Researcher: The target is a PTS EIIA type-1 domain-containing protein from Bacilli.

Target sequence: MGKGAAIVPTAAGRVVAPFNGKVETIFHTKHAIGLKSEQGTELLIHVGIDTVKLDGKYFTSHVQSGDLIQAGDVLIDFDIEGIQQEGYDVTTPVIVTNTNDFLHKLMRKQMERLQ

Starting binder: QEIERLELALYRIAEKNPNISIFEFFGDDGKRLFVILIYKKKDGDDEDNRRDAYRMKRKIKRIIQRILKNYKLVKAYIDFEGNIFIIFFVFEKQ

The predicted pose of the binder on its target:
């Protein structure tokens, strides 16, 4: 089972890169983006609930699939007010899309050393 | 209890369906539960893959609703791009 979180954006509608890595996939409608870190973590960021139905309205991408990214780079701008006026929820799921067996094994080994 | 039963049921589904990865987590507000499936397209016709993704959505919906007694389904939808379908379920705690 993978891990994730759901984030409610507040003042600024902006998705920034959480790590150094690359853009694996930017959705055609720009509401979702898949990222891969230099360490191999794969992340899916999906802006809003059912916002694919907005067909790209209120979303602007600053990146393309394959682009290299650094932590803090602006990836997507979205218009929170516009999305909400259309009746959509801006809650943003963020999902780690691959198993992190390597990191889990490393953490377990560290825990065993301290024991 | 119902969350633990749900996690076991979802694990069994993912184990039987290697093209599917399942994610389950709570939102920051403590009220919403997200169940998200990443469905990788199988070899074959695009329309067959679409039908199978929707069939899986219906199957998962029924399973979750039978297990989760304290949650109400508020949204279910499919997103797709390239070779994947993303199936979302959003529940609210009653």
């Amino acid at each position: 089972m993978g891990k994730g979180a759901a984030i409610v954006p507040t003042a600024a509608g902006r998705v920034v890169a959480p790590f150094n890595g690359k853009v694996e996939t930017i959705f055609h409608t720009k509401h979702a983006i898949g990222l891969k870190s230099e360490q191999g973590t794969e992340l899916l960021i999906h802006v809003g609930i059912d916002t694919v139905k907005l067909d790209g309205k209120y979303f602007t991408s600053h990146v393309q699939s394959g682009d290299l990214i650094q932590a803090g780079d602006v990836l997507i701008d979205f218009d929170i007010e516009g999305i909400q006026q259309e009746g959509y929820d801006v809650t943003t799921p963020v999902i780690v899309t691959n198993t992190n067996d390597f990191l889990h094994k490393l953490m377990r080994k560290q825990m065993e050393r301290l024991q | 209890q119902e969350i633990e039963r749900l996690e076991l049921a979802l694990y069994r589904i993912a184990e039987k369906n290697p093209n599917i990865s399942i994610f389950e987590f709570f939102g920051d507000d403590g009220k919403r539960l997200f169940v998200i499936l990443i469905y990788k397209k199988k070899d074959g016709d695009d329309e067959d893959n679409r039908r199978d993704a929707y069939r899986m959505k219906r199957k998962i919906k029924r399973i979750i609703q039978r297990i989760l007694k304290n949650y109400k389904l508020v949204k279910a939808y499919i997103d797709f791009e390239g070779n994947i379908f993303i199936i979302f379920f959003v529940f609210e705690k009653q």

Modeller: Every structure and binding effect here is a computed prediction, not a measurement.

Researcher: Gain, loss or no change from F34Q, in the binder's second strand?

Modeller: A large predicted loss. The binder's F34 rests against target A6 and P93, and with glutamine there is no reliable bound arrangement. A polar amide is probably a poor substitute for an aromatic ring on these nonpolar residues.

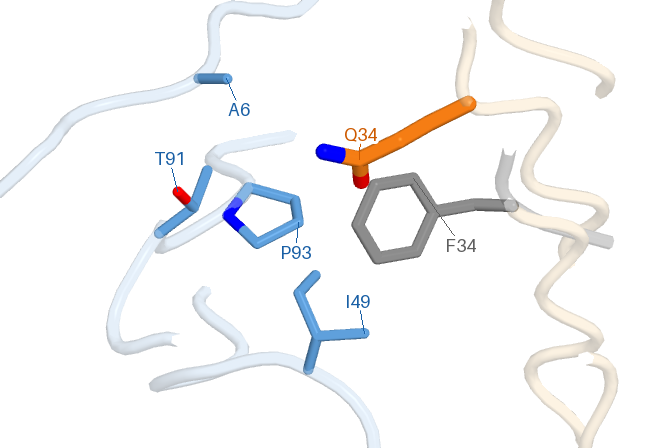
F34Q beside target A6, I49, T91 and P93, with the old side chain gray, the new one orange and target residues blue. Throughout, dashed lines are the polar contacts of just the one model drawn; only those that persist from model to model count as bonds in the text.

Researcher: How do E7T in the first helix and F80I in the third strand affect the bound state?

Modeller: Its predicted stability is about the same, so neither edit is kept. Binder position 7 touches target M1 with either side chain, while position 80 goes from grazing target F27 to grazing H28.

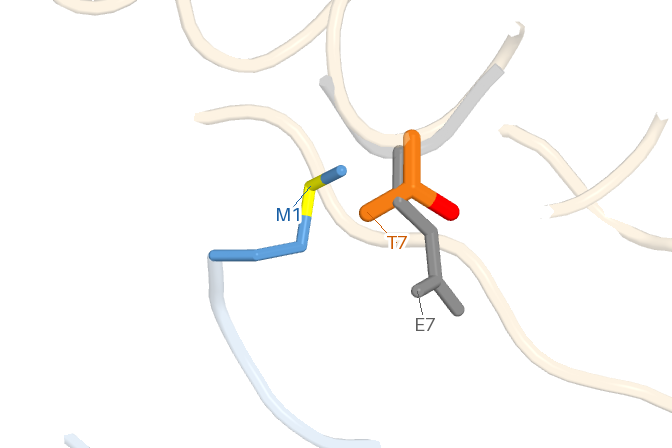
E7T next to target M1.

Researcher: Does the variant with E24D and F25L, both in the first strand, bind better than the best design so far?

Modeller: No, it is predicted to bind less well. Binder E24 lies against target M1, and F25 covers target G4, A5, A6 and I95. The variant cannot be placed with confidence. Smaller side chains may cover this surface less well, but this pair alone cannot show which edit matters.

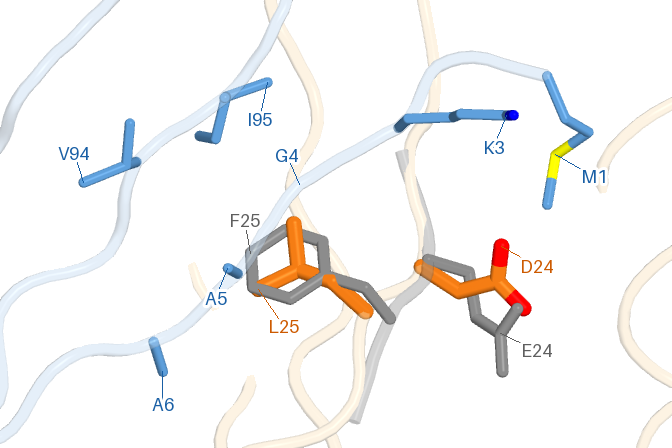
E24D and F25L laid onto the earlier design's pose, near target M1, G4, A5, A6 and I95.

Researcher: And E24H with F25L: gain, loss or no change?

Modeller: Essentially no predicted change, so the starting design stays. Binder H24 still meets target M1, and L25 touches target G4, P93 and I95, though binder I22 loses its backbone hydrogen bond to target G2. Only position 24 differs from the previous variant, so alongside L25, histidine fares better than aspartate, perhaps because it reaches further.

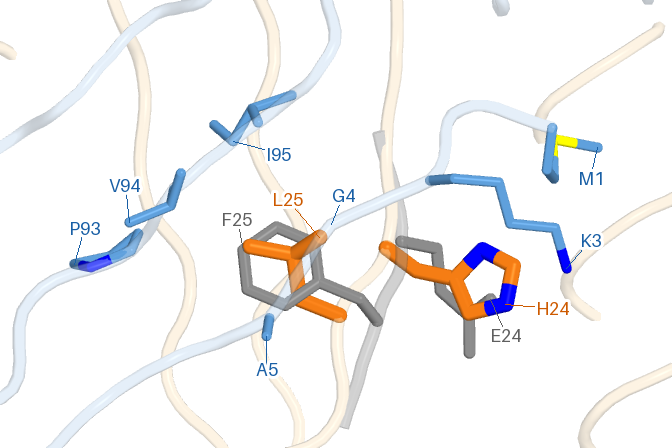
E24H and F25L near target M1, G4, P93 and I95, with the old binder laid onto the new pose.

Researcher: What do I78L and E81M, in the third strand, do to the bound state?

Modeller: They are predicted to destabilise it. Binder I78 only brushes target V52, whereas E81 lies against target F27 and hydrogen-bonds to the backbone of H28. The variant has no dependable pose. Methionine cannot replace that polar contact, which may matter, but either edit could be responsible.

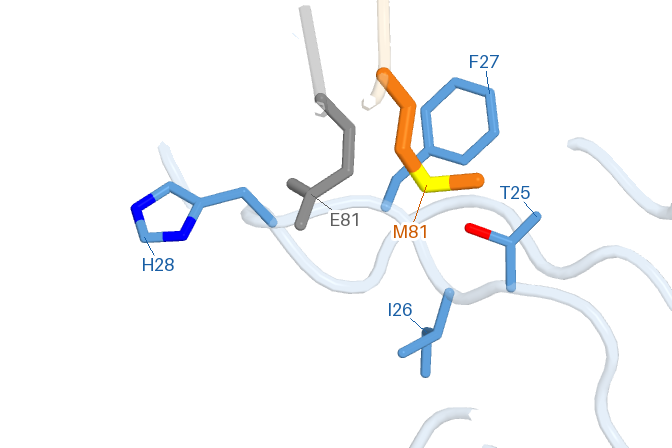
E81M beside target F27 and H28.

Researcher: Is the binder better with F23P in the first strand and I36V in the second?

Modeller: No, it is expected to be poorer. Binder F23 sits against target G2, I95, V96 and T97, and binder I36 also touches I95. No convincing complex emerges after the edits. Both shrink the nonpolar surface, and proline also removes a backbone NH, which could disturb the strand.

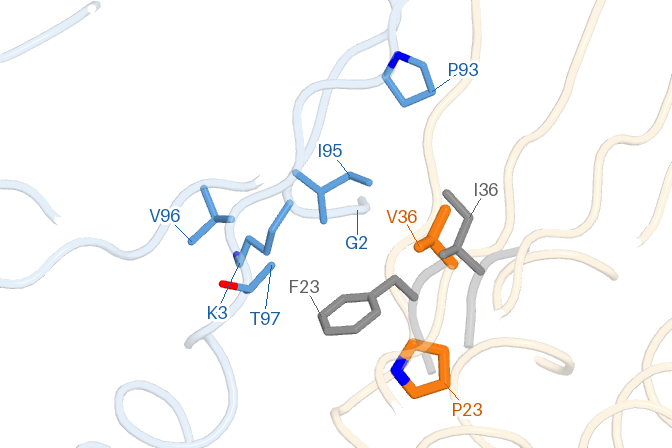
F23P and I36V near target G2, I95, V96 and T97.

Researcher: Gain, loss or no change from I22F in the first strand with D79E in the third?

Modeller: A predicted gain, and both edits carry forward. Binder F22 retains the contact with target M1 and the backbone bond to G2. Binder E79 keeps the hydrogen bonds to target H31 and H46 and the contact with V52, and now also rests against H46. Its extra methylene may improve the fit, although the two edits cannot be separated.

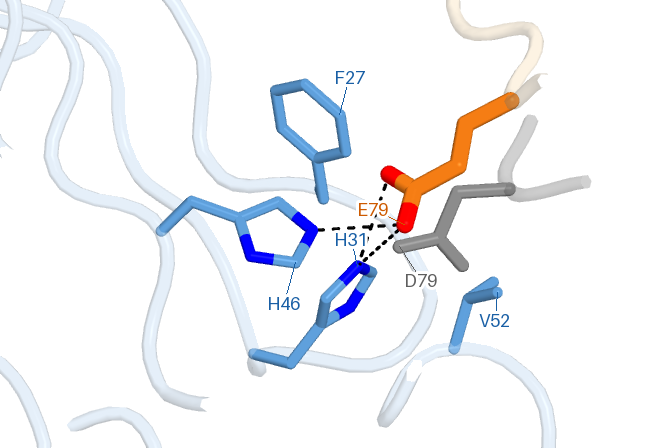
D79E among target F27, H31, H46 and V52.

Researcher: How would you characterise the impact of Y11D, in the first helix, together with E81D?

Modeller: The modelled complex is destabilised. Binder Y11 lies against target H104, M107 and M111, and aspartate trades these for a hydrogen bond to the backbone of target M1. Binder D81 preserves the contacts with target F27 and H28. That suggests the missing tyrosine ring as the cause, without isolating it.

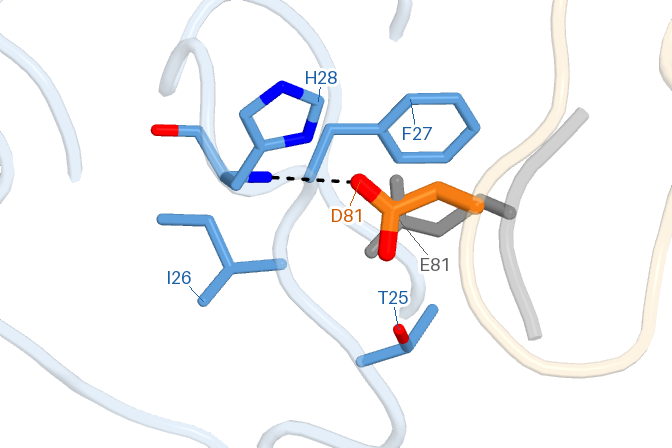
E81D next to target F27 and H28.

Researcher: Do Y77H in the third strand and F88N in the fourth make a better binder?

Modeller: No, predicted binding is on par, and neither is kept. Binder H77 still touches target D50, but lacks tyrosine's hydrogen bond to that backbone and its contact with target I49. Binder N88 gives up phenylalanine's contact with target H46. The binder shifts, and new contacts, including a hydrogen bond from its S21 to the backbone of target T97, may compensate.

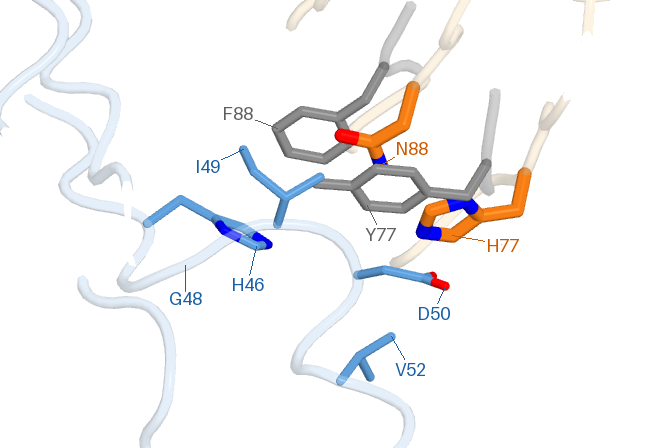
Y77H and F88N near target H46, I49 and D50.

Researcher: Is D28W, in a binder loop, combined with E81I a gain, a loss or neither?

Modeller: A large predicted loss. Binder D28 forms a backbone-to-backbone hydrogen bond with target A6, and binder E81 hydrogen-bonds to target H28. The variant's placement is uncertain. Tryptophan might distort the loop, and isoleucine's side chain cannot hydrogen-bond, so either could contribute.

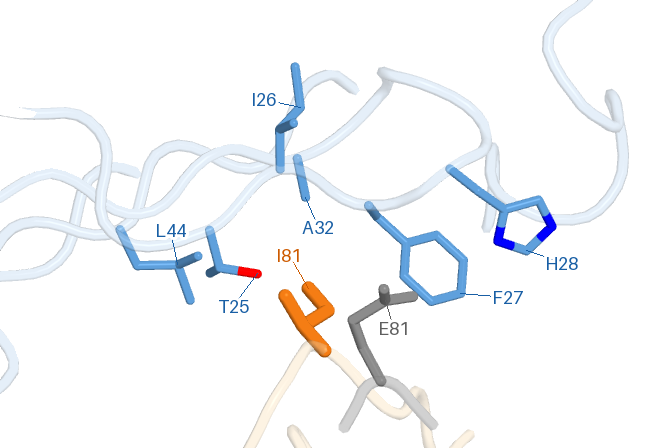
E81I with target F27, H28, A32 and L44.

Researcher: How does the bound state respond to A14K in the first helix and S21N in the first strand?

Modeller: It is predicted to be stabilised, and this becomes the best design so far. Binder position 14 has no lasting target contact before or after, and N21 loses serine's faint touch on target N100. Some packing elsewhere disappears too, so the contacts do not explain the gain.

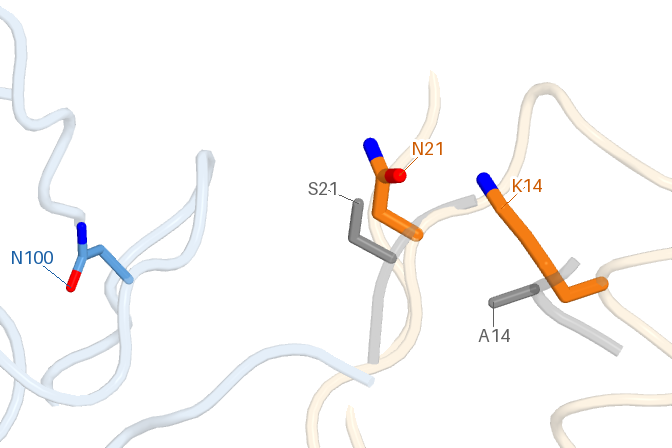
A14K and S21N, shown with target N100.

Researcher: Does the variant with F23H and E79R bind better than that design?

Modeller: No, it is predicted to be far poorer, with no trustworthy pose. Histidine brings polarity where binder F23 meets target G2, I95 and T97. Arginine puts a long, positive side chain where binder E79 hydrogen-bonds to target H31 and H46. Either mismatch could account for the loss.

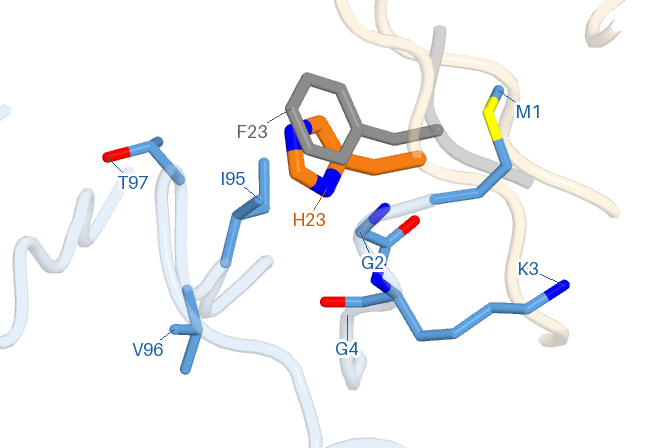
F23H near target G2, I95 and T97.

Researcher: Gain, loss or no change from F23L alone?

Modeller: A large computed loss. Leucine holds none of the ring's contacts with target G2, I95 and T97. The binder moves, and its F22 loses both target M1 and the backbone bond to G2. Being hydrophobic seems insufficient here, and the broad ring may help hold the first strand in place.

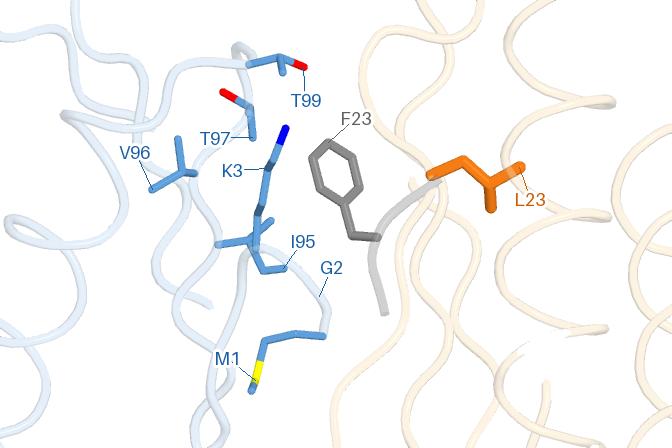
F23L with target M1, G2, I95 and T97.

Researcher: What is the impact of F88L on the bound state?

Modeller: It is strongly destabilised in the prediction. Binder F88 leans on target H46, while leucine only skims target P93. Its shorter, branched side chain may fail to reach the histidine. Asparagine also loses that contact without a net penalty, but alongside Y77H and in a shifted pose, so context appears to matter.

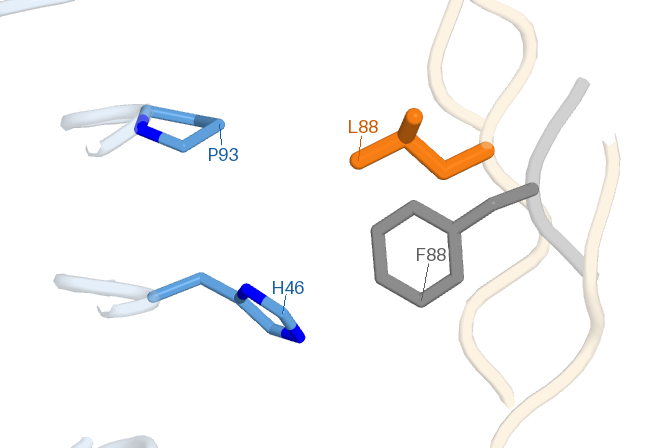
F88L beside target H46 and P93.

Researcher: Is the Y77T variant a better binder than the best design so far?

Modeller: Yes, it is predicted to be better, and T77 is kept. Threonine touches only target D50, giving up tyrosine's contacts with target H46 and I49 and its hydrogen bond to the D50 backbone. Meanwhile binder F34 gains target T91, and binder I36 takes over target P93 from F34. Threonine's preference for strands may help, but the contacts offer no clear explanation.

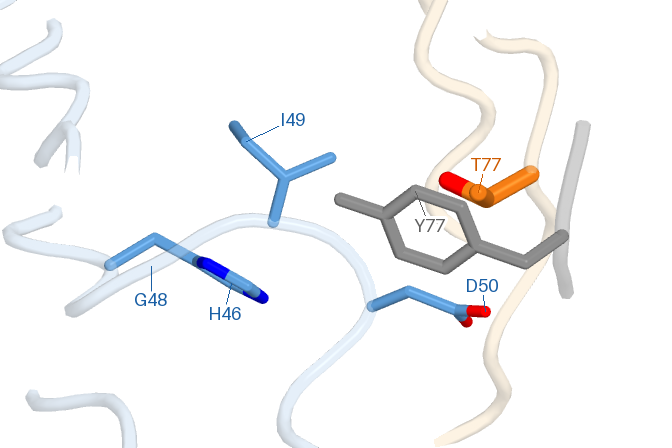
Y77T near target H46, I49 and D50.

Researcher: On that background, gain, loss or no change from F23L with E81T?

Modeller: A large predicted loss. In a shifted pose, binder L23 touches target G2, K3 and I95 but no longer T97. Binder T81 stays against target F27 but loses the hydrogen bonds to H28. The earlier result for F23L suggests it could suffice, leaving threonine's share unclear.

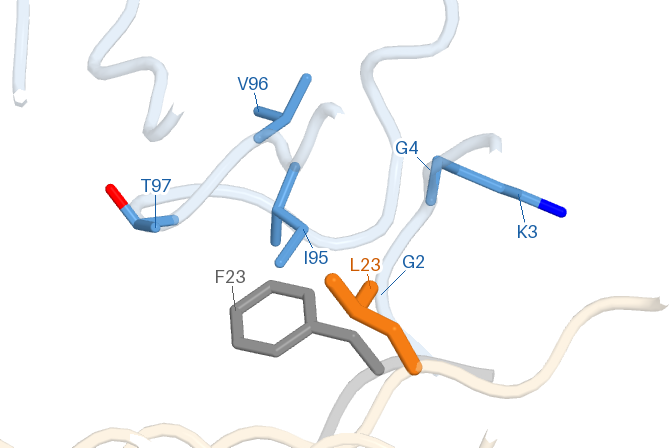
F23L among target G2, K3, I95 and T97.

Researcher: How would you characterise the effect of F88M on the bound state?

Modeller: The modelled complex is stabilised, and M88 is kept. Methionine touches target H46 and P93, as phenylalanine does in this background, and binder K75 gains a salt bridge to target D50. A flexible, unbranched side chain may preserve the reach that leucine lacks while letting its neighbours settle.

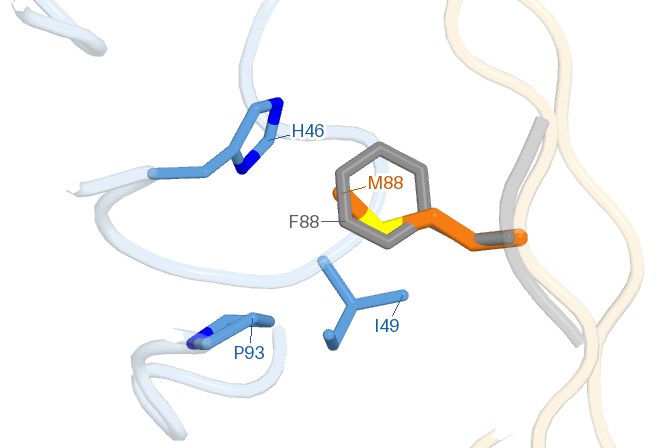
F88M beside target H46, I49 and P93.

Researcher: Does F23V give a better binder than the best design so far?

Modeller: No, predicted binding is poorer, so F23 stays. Valine keeps target G2 and I95 and adds K3, but misses T97. Binder F25 also loses target I95, and binder D28 loses its backbone bond to target A6. The smaller side chain seems to loosen the surrounding interface.

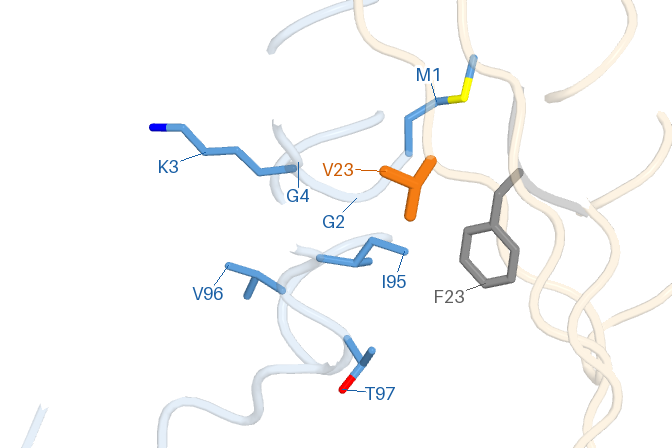
F23V near target G2, K3, I95 and T97.

Researcher: Which design is best overall?

Modeller: The one carrying A14K, S21N, I22F, Y77T, D79E and F88M. It is predicted to bind far better than the starting design, with a confidently modelled interface.

Its sequence: QEIERLELALYRIKEKNPNINFFEFFGDDGKRLFVILIYKKKDGDDEDNRRDAYRMKRKIKRIIQRILKNYKLVKATIEFEGNIFIIMFVFEKQ

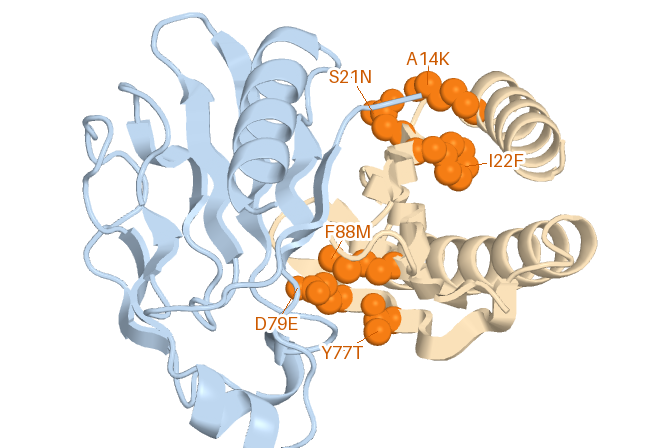
The whole final complex, with the target pale blue, the binder pale orange and side chains that differ from the start as orange spheres.

Researcher: What does this target want from a binder?

Modeller: The predictions favor a largely nonpolar sheet face against the target's N-terminal residues and its stretch from P93 to T97. The clearest preference is phenylalanine at binder position 23, since every variant replacing it fares worse. Binder F34 is strongly preferred over glutamine, while F25 can give way to leucine when paired with H24. Backbone hydrogen bonds link binder F22 and D28 to target G2 and A6.

Around target H46, the predictions favor methionine at binder position 88 and threonine at 77. They also support glutamate at 79, facing target H31 and H46, and at 81, facing target F27 and H28, though that evidence comes only from paired edits. Binder R32 and K75 form salt bridges with target D89 and D50, but no edit tests them.

The predictions argue against smaller or polar side chains at binder position 23, glutamine at 34 and leucine at 88. More tentatively, they discourage reversing the charge at 79 or removing the carboxylate at 81.